The target is the putative transcriptional regulatory protein YebC from Gammaproteobacteria.

Target sequence: MGTAGSVAYLFTKRGEITFEDVSLEDKIMDVALEAGAEDIEVGEDEILVITTPETFGDVQDALTAAGLKSDNAEVVMSPSTKALISDVDQAKLIVKMIDMFEDLDDVQNVYTNVEFTDEVLAELDA

Starting minibinder sequence: RSEALDLLARFLLGNGGEFDEESAEEAIEQVEEGVEAAEENPDAPVYFQIKFKDGTSIPLALQFNR

Predicted structure:
Amino acid sequence: MGTAGSVAYLFTKRGEITFEDVSLEDKIMDVALEAGAEDIEVGEDEILVITTPETFGDVQDALTAAGLKSDNAEVVMSPSTKALISDVDQAKLIVKMIDMFEDLDDVQNVYTNVEFTDEVLAELDA
Amino acid sequence: RSEALDLLARFLLGNGGEFDEESAEEAIEQVEEGVEAAEENPDAPVYFQIKFKDGTSIPLALQFNR
Repeated sequence: MGTAGSVAYLFTKRGEITFEDVSLEDKIMDVALEAGAEDIEVGEDEILVITTPETFGDVQDALTAAGLKSDNAEVVMSPSTKALISDVDQAKLIVKMIDMFEDLDDVQNVYTNVEFTDEVLAELDA
Repeated sequence: RSEALDLLARFLLGNGGEFDEESAEEAIEQVEEGVEAAEENPDAPVYFQIKFKDGTSIPLALQFNR
């Protein structure tokens, strides 16, 4: 449990269901929470329904039955904490490593807790 | 699966000026053990950690197909 070898404890599996139409907020909240969703995050451009892996299917089915089509629905490994990277050289190495893994035919996803500052993101796009 | 291990090892050793050397060796071992375990349970992610020389540590999880 201590420091030996595994970082699995930094990741939590959760369902994420995304809607780009924020006008549906009230209906999405009512349906999703009744179906067992953990939380609803309302942004300016999207609504995020958060579920456990166990409730993801039930929540997604309930939303579909109510006529609410998600724009994305996925069970992901969500990190419990975020690492904000403001070093461009480190960011470039991290992105390169992730790209190399994602290019492999047998790798489906790469998960990490890294977030980049806006300045770093601008440099990566340059 | 062994391609991911080979890539990680080449990447970390080829960029050894940026990564902490001891933690790079540990990450390679973590992935080697995880790839072996994924042969029995392909749905289990392979977890590892990379560490930069300045102390910045990044956890990663690889999800393989199947």

All structures and binding outcomes here are computed predictions, not measurements.

Round 1 changes the binder from R to Y at position 1, F to L at position 52 and F to Y at position 64. R1 makes a backbone hydrogen bond to target D106, F52 rests on target Q90 and I94, and F64 on target D106 and V107. The variant shows a predicted affinity loss. Y1 loses the hydrogen bond, L52 keeps only Q90 and Y64 only V107. Any of these reduced contacts could be responsible.

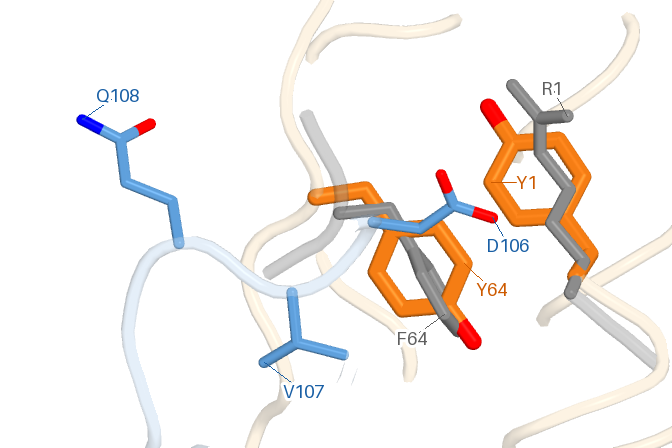
F to Y at position 64 and R to Y at position 1 near target D106 and V107, with old side chains gray, new ones orange and target residues blue. Each close-up shows one of several predicted models, with close polar atoms joined by dashes; the text goes by what most predictions agree on, which may be fewer bonds.

Round 2 tries F to L at position 19, I to L at position 58 and A to F at position 61. F19 touches target L93; I58 meets target I85, I94 and V114; A61 lies against target F11 and Y111. These substitutions are predicted to make the design bind worse. L19 only grazes L93, and L58 loses I85. F61 reaches target V7, but binder Y47 loses target F11 and M77, suggesting that the new ring crowds its neighbor.

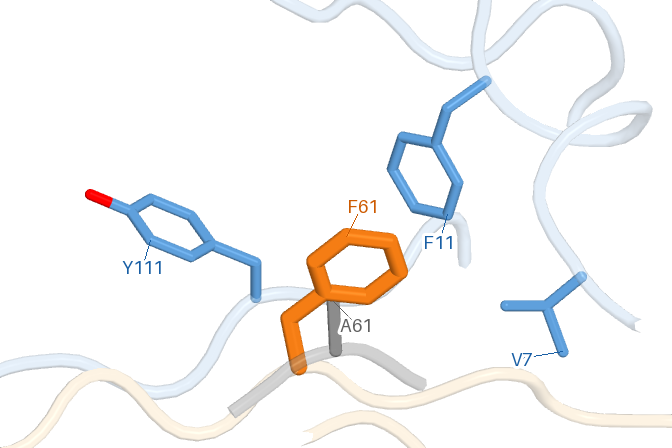
A to F at position 61, with target V7, F11 and Y111.

Round 3 makes P to D at position 59, L to F at position 60 and R to Q at position 66. P59 touches target V7, L10, F11 and N113, L60 touches target M97 and T112, and R66 has no lasting contact. The binder is predicted to be tighter than the running best, and all three substitutions carry forward. D59 hydrogen-bonds to N113 through both side chain and backbone, F60 adds target I98, and Q66 stays free. Replacing proline supplies a backbone NH for strand pairing, and the larger ring plausibly fills hydrophobic space, though their contributions are not separated.

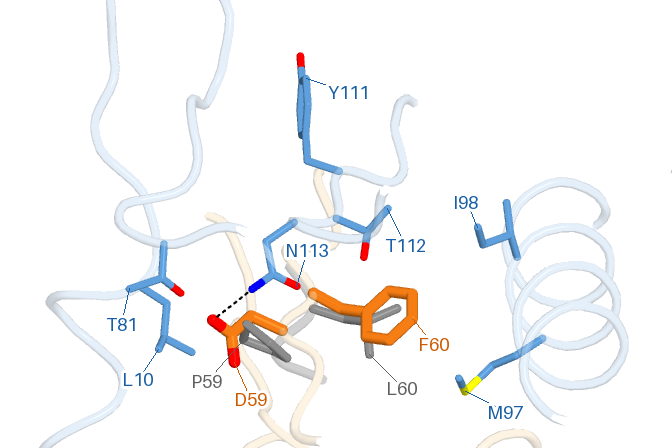
P to D at position 59 and L to F at position 60, with target M97, I98, T112 and N113.

Round 4 brings F to P at position 52, F to V at position 60 and A to R at position 61. F52 covers target Q90 and I94; F60 covers target M97, I98 and T112; A61 meets target F11 and Y111. Predicted affinity falls. R61 adds a hydrogen bond to the backbone of target M77, but P52 loses I94 and V60 hardly reaches the target. Removing two rings probably leaves hydrophobic surface uncovered.

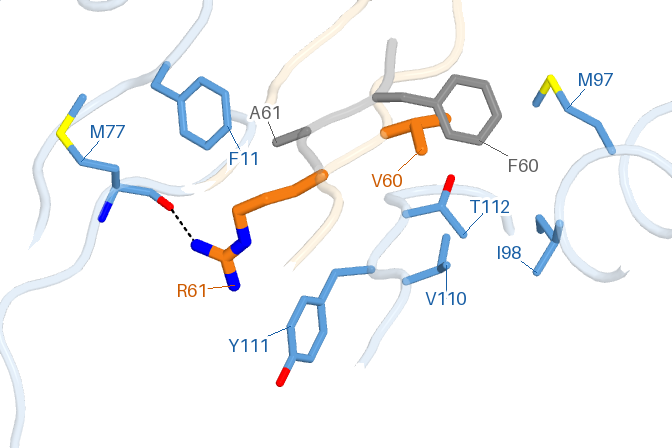
A to R at position 61 and F to V at position 60, with target M77, M97, I98 and Y111.

Round 5 is Q to E at position 63. Q63 pairs with the backbone of target Q108 and N109, hydrogen-bonds to N109 and touches target Y111. The design is predicted to bind about as well, and Q63 stays. E63 keeps the pairing and hydrogen-bonds to N109 and Y111, so this site seems to accept either an amide or an acid.

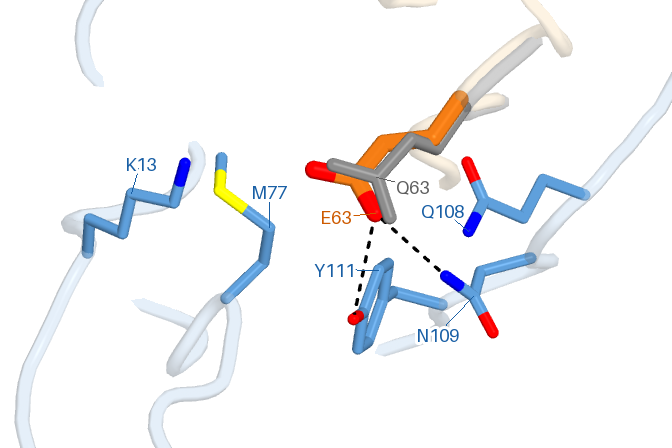
Q to E at position 63, with target Q108, N109 and Y111.

Round 6 combines L to A at position 8, Q to M at position 49 and L to V at position 62. L8 touches target F101, Q49 skims target L10, and L62 meets target F101 and V110. The binder is modelled as on par with the running best, which stands. Binder A8 still touches F101, M49 remains marginal, and V62 shifts to target V107. New contacts from binder F19 and F48 to target M97 may offset the smaller side chains.

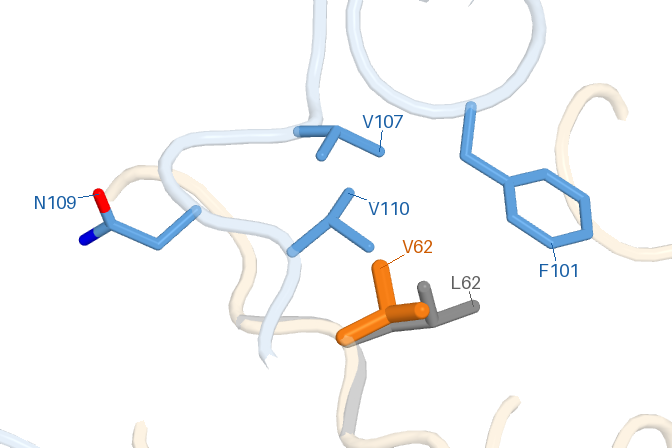
L to V at position 62, with target F101, V107 and V110.

Round 7 tries Q to V at position 30, D to S at position 54 and I to Y at position 58. Q30 touches target V7, D54 hydrogen-bonds to target Q90, and I58 sits against target I94 and V114. The predicted affinity loss is large. The complex cannot be placed reliably, so the new contacts are unknown. Tyrosine may be too bulky at position 58, but that is conjecture.

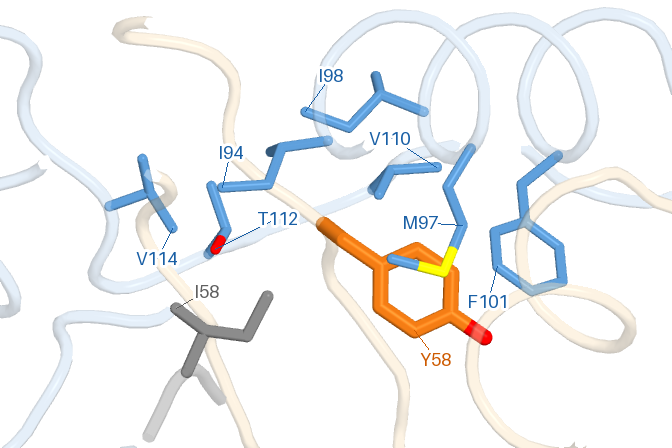
I to Y at position 58, laid onto the earlier design's pose beside target I94 and V114.

Round 8 makes A to I at position 4, D to S at position 54 and F to L at position 64. A4, in the first helix, touches target F101, D54 bonds to target Q90, and F64 meets target D106 and V107. Together they are predicted to make the design bind better, and all carry forward. I4 spans target F101, L104 and V107, S54 keeps the Q90 bond, and L64 makes only glancing contact. Fuller hydrophobic coverage by I4 is a plausible reason, although it is not tested alone.

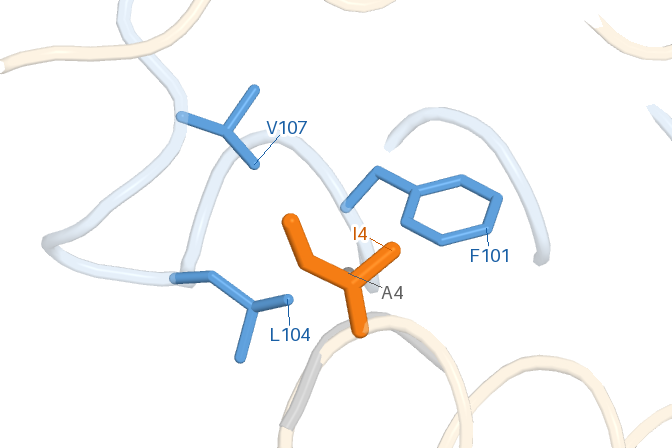
A to I at position 4, with target F101, L104 and V107.

Round 9 introduces I to M at position 4, F to D at position 11 and L to Q at position 64. I4 covers target F101, L104 and V107; binder F11 lies on target L93, K96, M97 and M100; L64 brushes the target around V107. The binder is predicted to be far looser than the running best. No dependable complex emerges. A likely cause is the charge of D11 facing a mostly nonpolar helix surface.

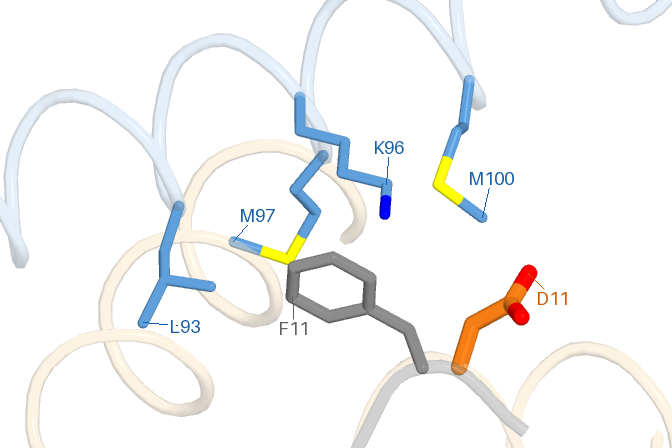
F to D at position 11, laid onto the earlier design's pose beside target L93, K96, M97 and M100.

Round 10 is E to P at position 3, where the glutamate sits near the similarly charged target D106. Predicted affinity is about level, and E3 stays. P3 only grazes target L104 and D106, and the repulsion it removes appears to matter little.

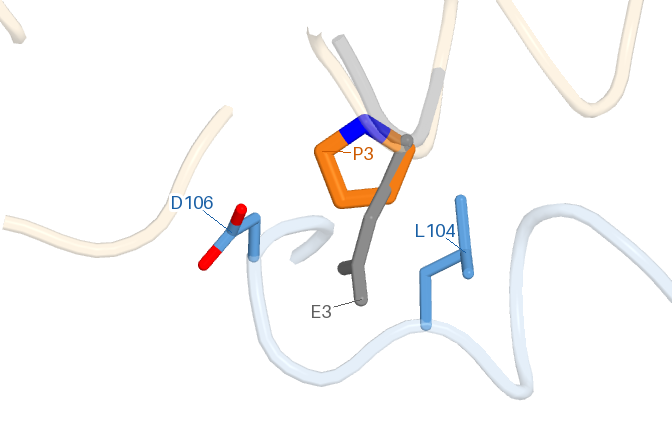
E to P at position 3, with target L104 and D106.

Round 11 combines F to Q at position 11, E to F at position 29 and F to V at position 60. Binder F11 covers target L93, K96, M97 and M100; E29 has no regular partner; F60 meets target M97, I98, V110 and T112. The design is predicted to bind far worse. Q11 keeps only M97 and M100, F29 finds no partner, and V60 scarcely makes contact. Losing both interface rings probably explains the drop.

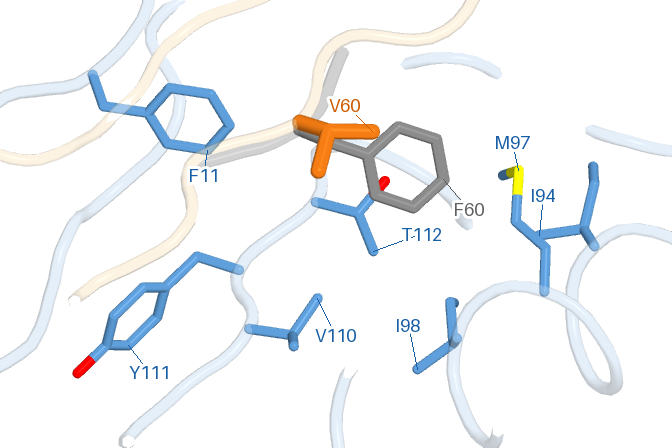
F to V at position 60, with target M97, I98, V110 and T112.

Round 12 is Y to L at position 47, in the first strand, where the tyrosine touches target V7, A8, F11 and M77. The binder is modelled as tighter than the running best, and L47 carries forward. Leucine keeps only V7 and A8, while binder A61 gains target M77 and Y111. The smaller side chain may let the neighboring strand settle closer to the target.

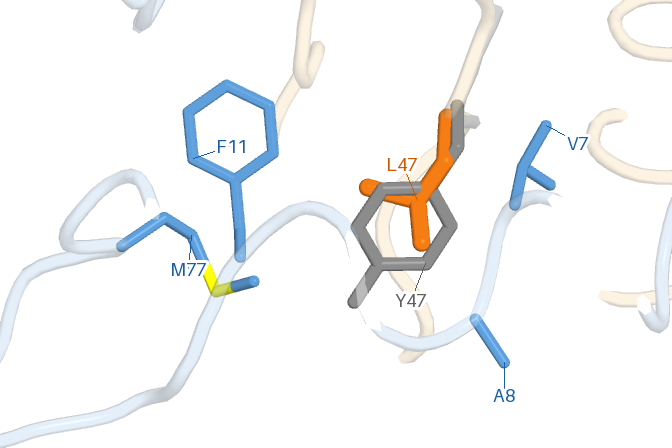
Y to L at position 47, with target V7, A8, F11 and M77.

Round 13 is I to L at position 58, which rests on target I94 and V114. Predicted affinity is essentially unchanged, and I58 stays. L58 keeps both contacts, suggesting that either branching pattern fits at this size.

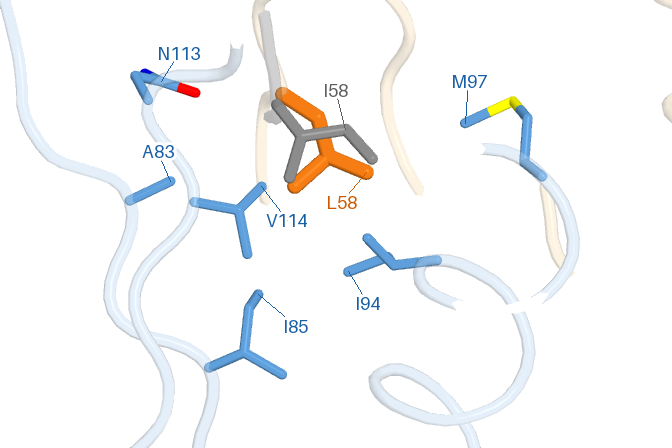
I to L at position 58, with target I85, I94 and V114.

Round 14 tries A to F at position 61, Q to N at position 63 and Q to A at position 66. A61 touches target F11, M77 and Y111, Q63 hydrogen-bonds to target N109 and Y111, and Q66 is free. These substitutions are predicted to make binding far worse. F61 keeps the same partners, N63 loses the Y111 bond, and A66 stays free. Binder P45 loses target M77 and binder L47 loses target A8, again consistent with crowding by a ring at position 61.

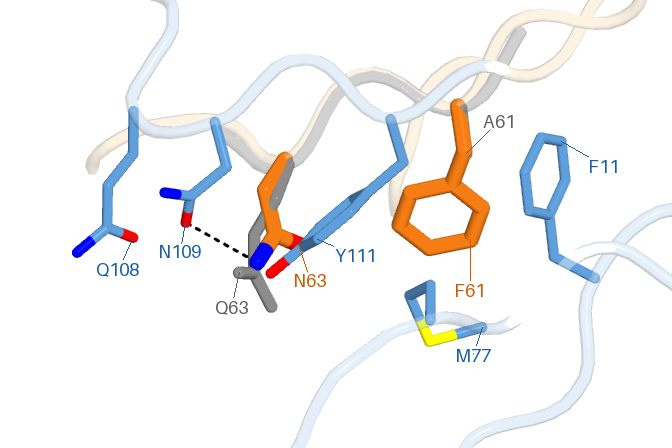
A to F at position 61 and Q to N at position 63, with target F11, M77, N109 and Y111.

Round 15 makes F to L at position 19, L to P at position 47 and L to V at position 62. F19 skims target L93, L47 touches target V7 and A8, and L62 meets target F101 and V110. The binder is computed to be far looser than the running best. L19 loses contact, P47 keeps only V7, and V62 moves to target V107. Since V62 is tolerated alongside other substitutions in round 6, proline disturbing the strand is a likelier suspect, though L19 may contribute.

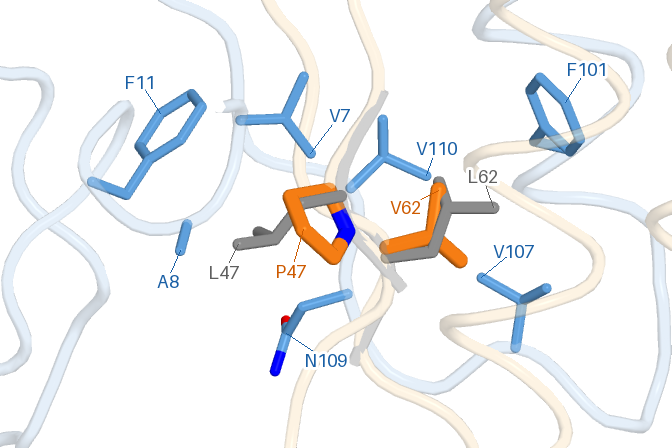
L to V at position 62 and L to P at position 47, with target V7, A8, F101, V107 and V110.

Round 16 brings F to M at position 48, F to H at position 60 and A to V at position 61. F48 touches target F101; F60 meets target M97, I98, V110 and T112; A61 meets target F11, M77 and Y111. Predicted affinity drops sharply. The modelled complex is too uncertain to show why, but polar histidine may suit the hydrophobic site at position 60 poorly.

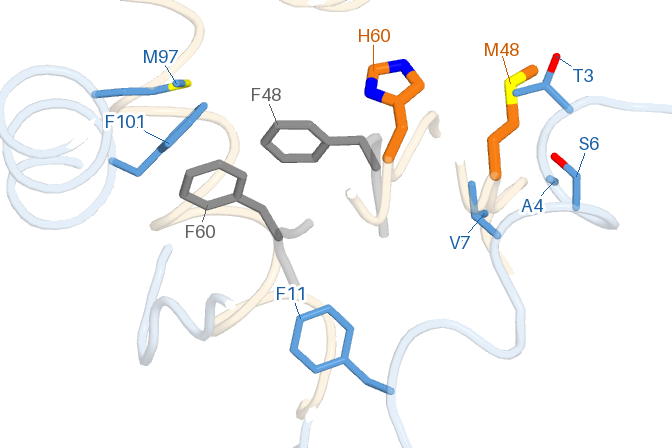
F to M at position 48 and F to H at position 60, laid onto the earlier design's pose near target M97 and F101.

Round 17 is D to N at position 59. D59 touches target L10 and F11, makes backbone bonds to target T112 and N113, and adds a side-chain bond to N113. The design is predicted to bind about the same, and D59 stays. N59 loses only the side-chain bond, which suggests that neither this bond nor the charge is essential.

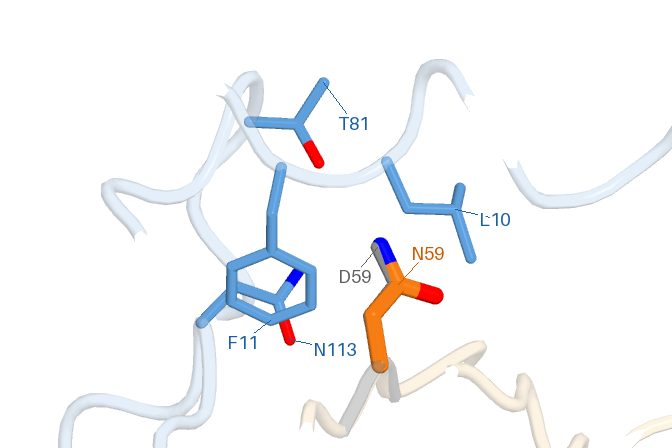
D to N at position 59, with target L10, F11, T81 and N113.

The overall best is the design from round 12, carrying I4, L47, S54, D59, F60, L64 and Q66. It is predicted to bind far better than the starting design, with a confidently modelled interface.

Final sequence: RSEILDLLARFLLGNGGEFDEESAEEAIEQVEEGVEAAEENPDAPVLFQIKFKSGTSIDFALQLNQ

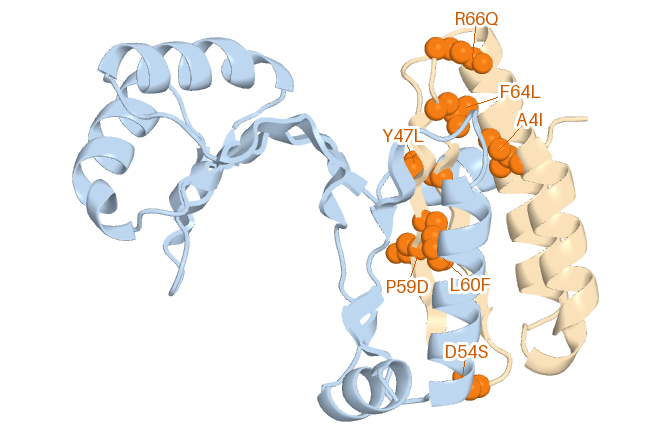
The final complex, with the target pale blue, the binder pale orange and side chains that differ from the start as orange spheres.

The predictions favor a binder whose positions 59 to 63 pair, backbone to backbone, with target Q108 to N113. Position 59 takes aspartate or asparagine, both of which offer a backbone NH. Position 60 does best with phenylalanine against target M97, I98 and V110, position 61 with a small alanine, and position 63 with glutamine or glutamate reaching target N109 and Y111.

Around that strand, they favor hydrophobic side chains sized to their sites: phenylalanine at position 11 on the target helix from L93 to M100, isoleucine at position 4 against target F101, L104 and V107, phenylalanine at position 52 on target I94, and isoleucine or leucine at position 58. Leucine in place of tyrosine at position 47 is the only predicted gain traced to a single substitution, and shows that touching more of the target is not always better.

The predictions argue against small or polar replacements at binder positions 11 and 60, bulk at 61, tyrosine at 58 and proline within the strands. Each of these cautions rests on variants carrying several substitutions at once.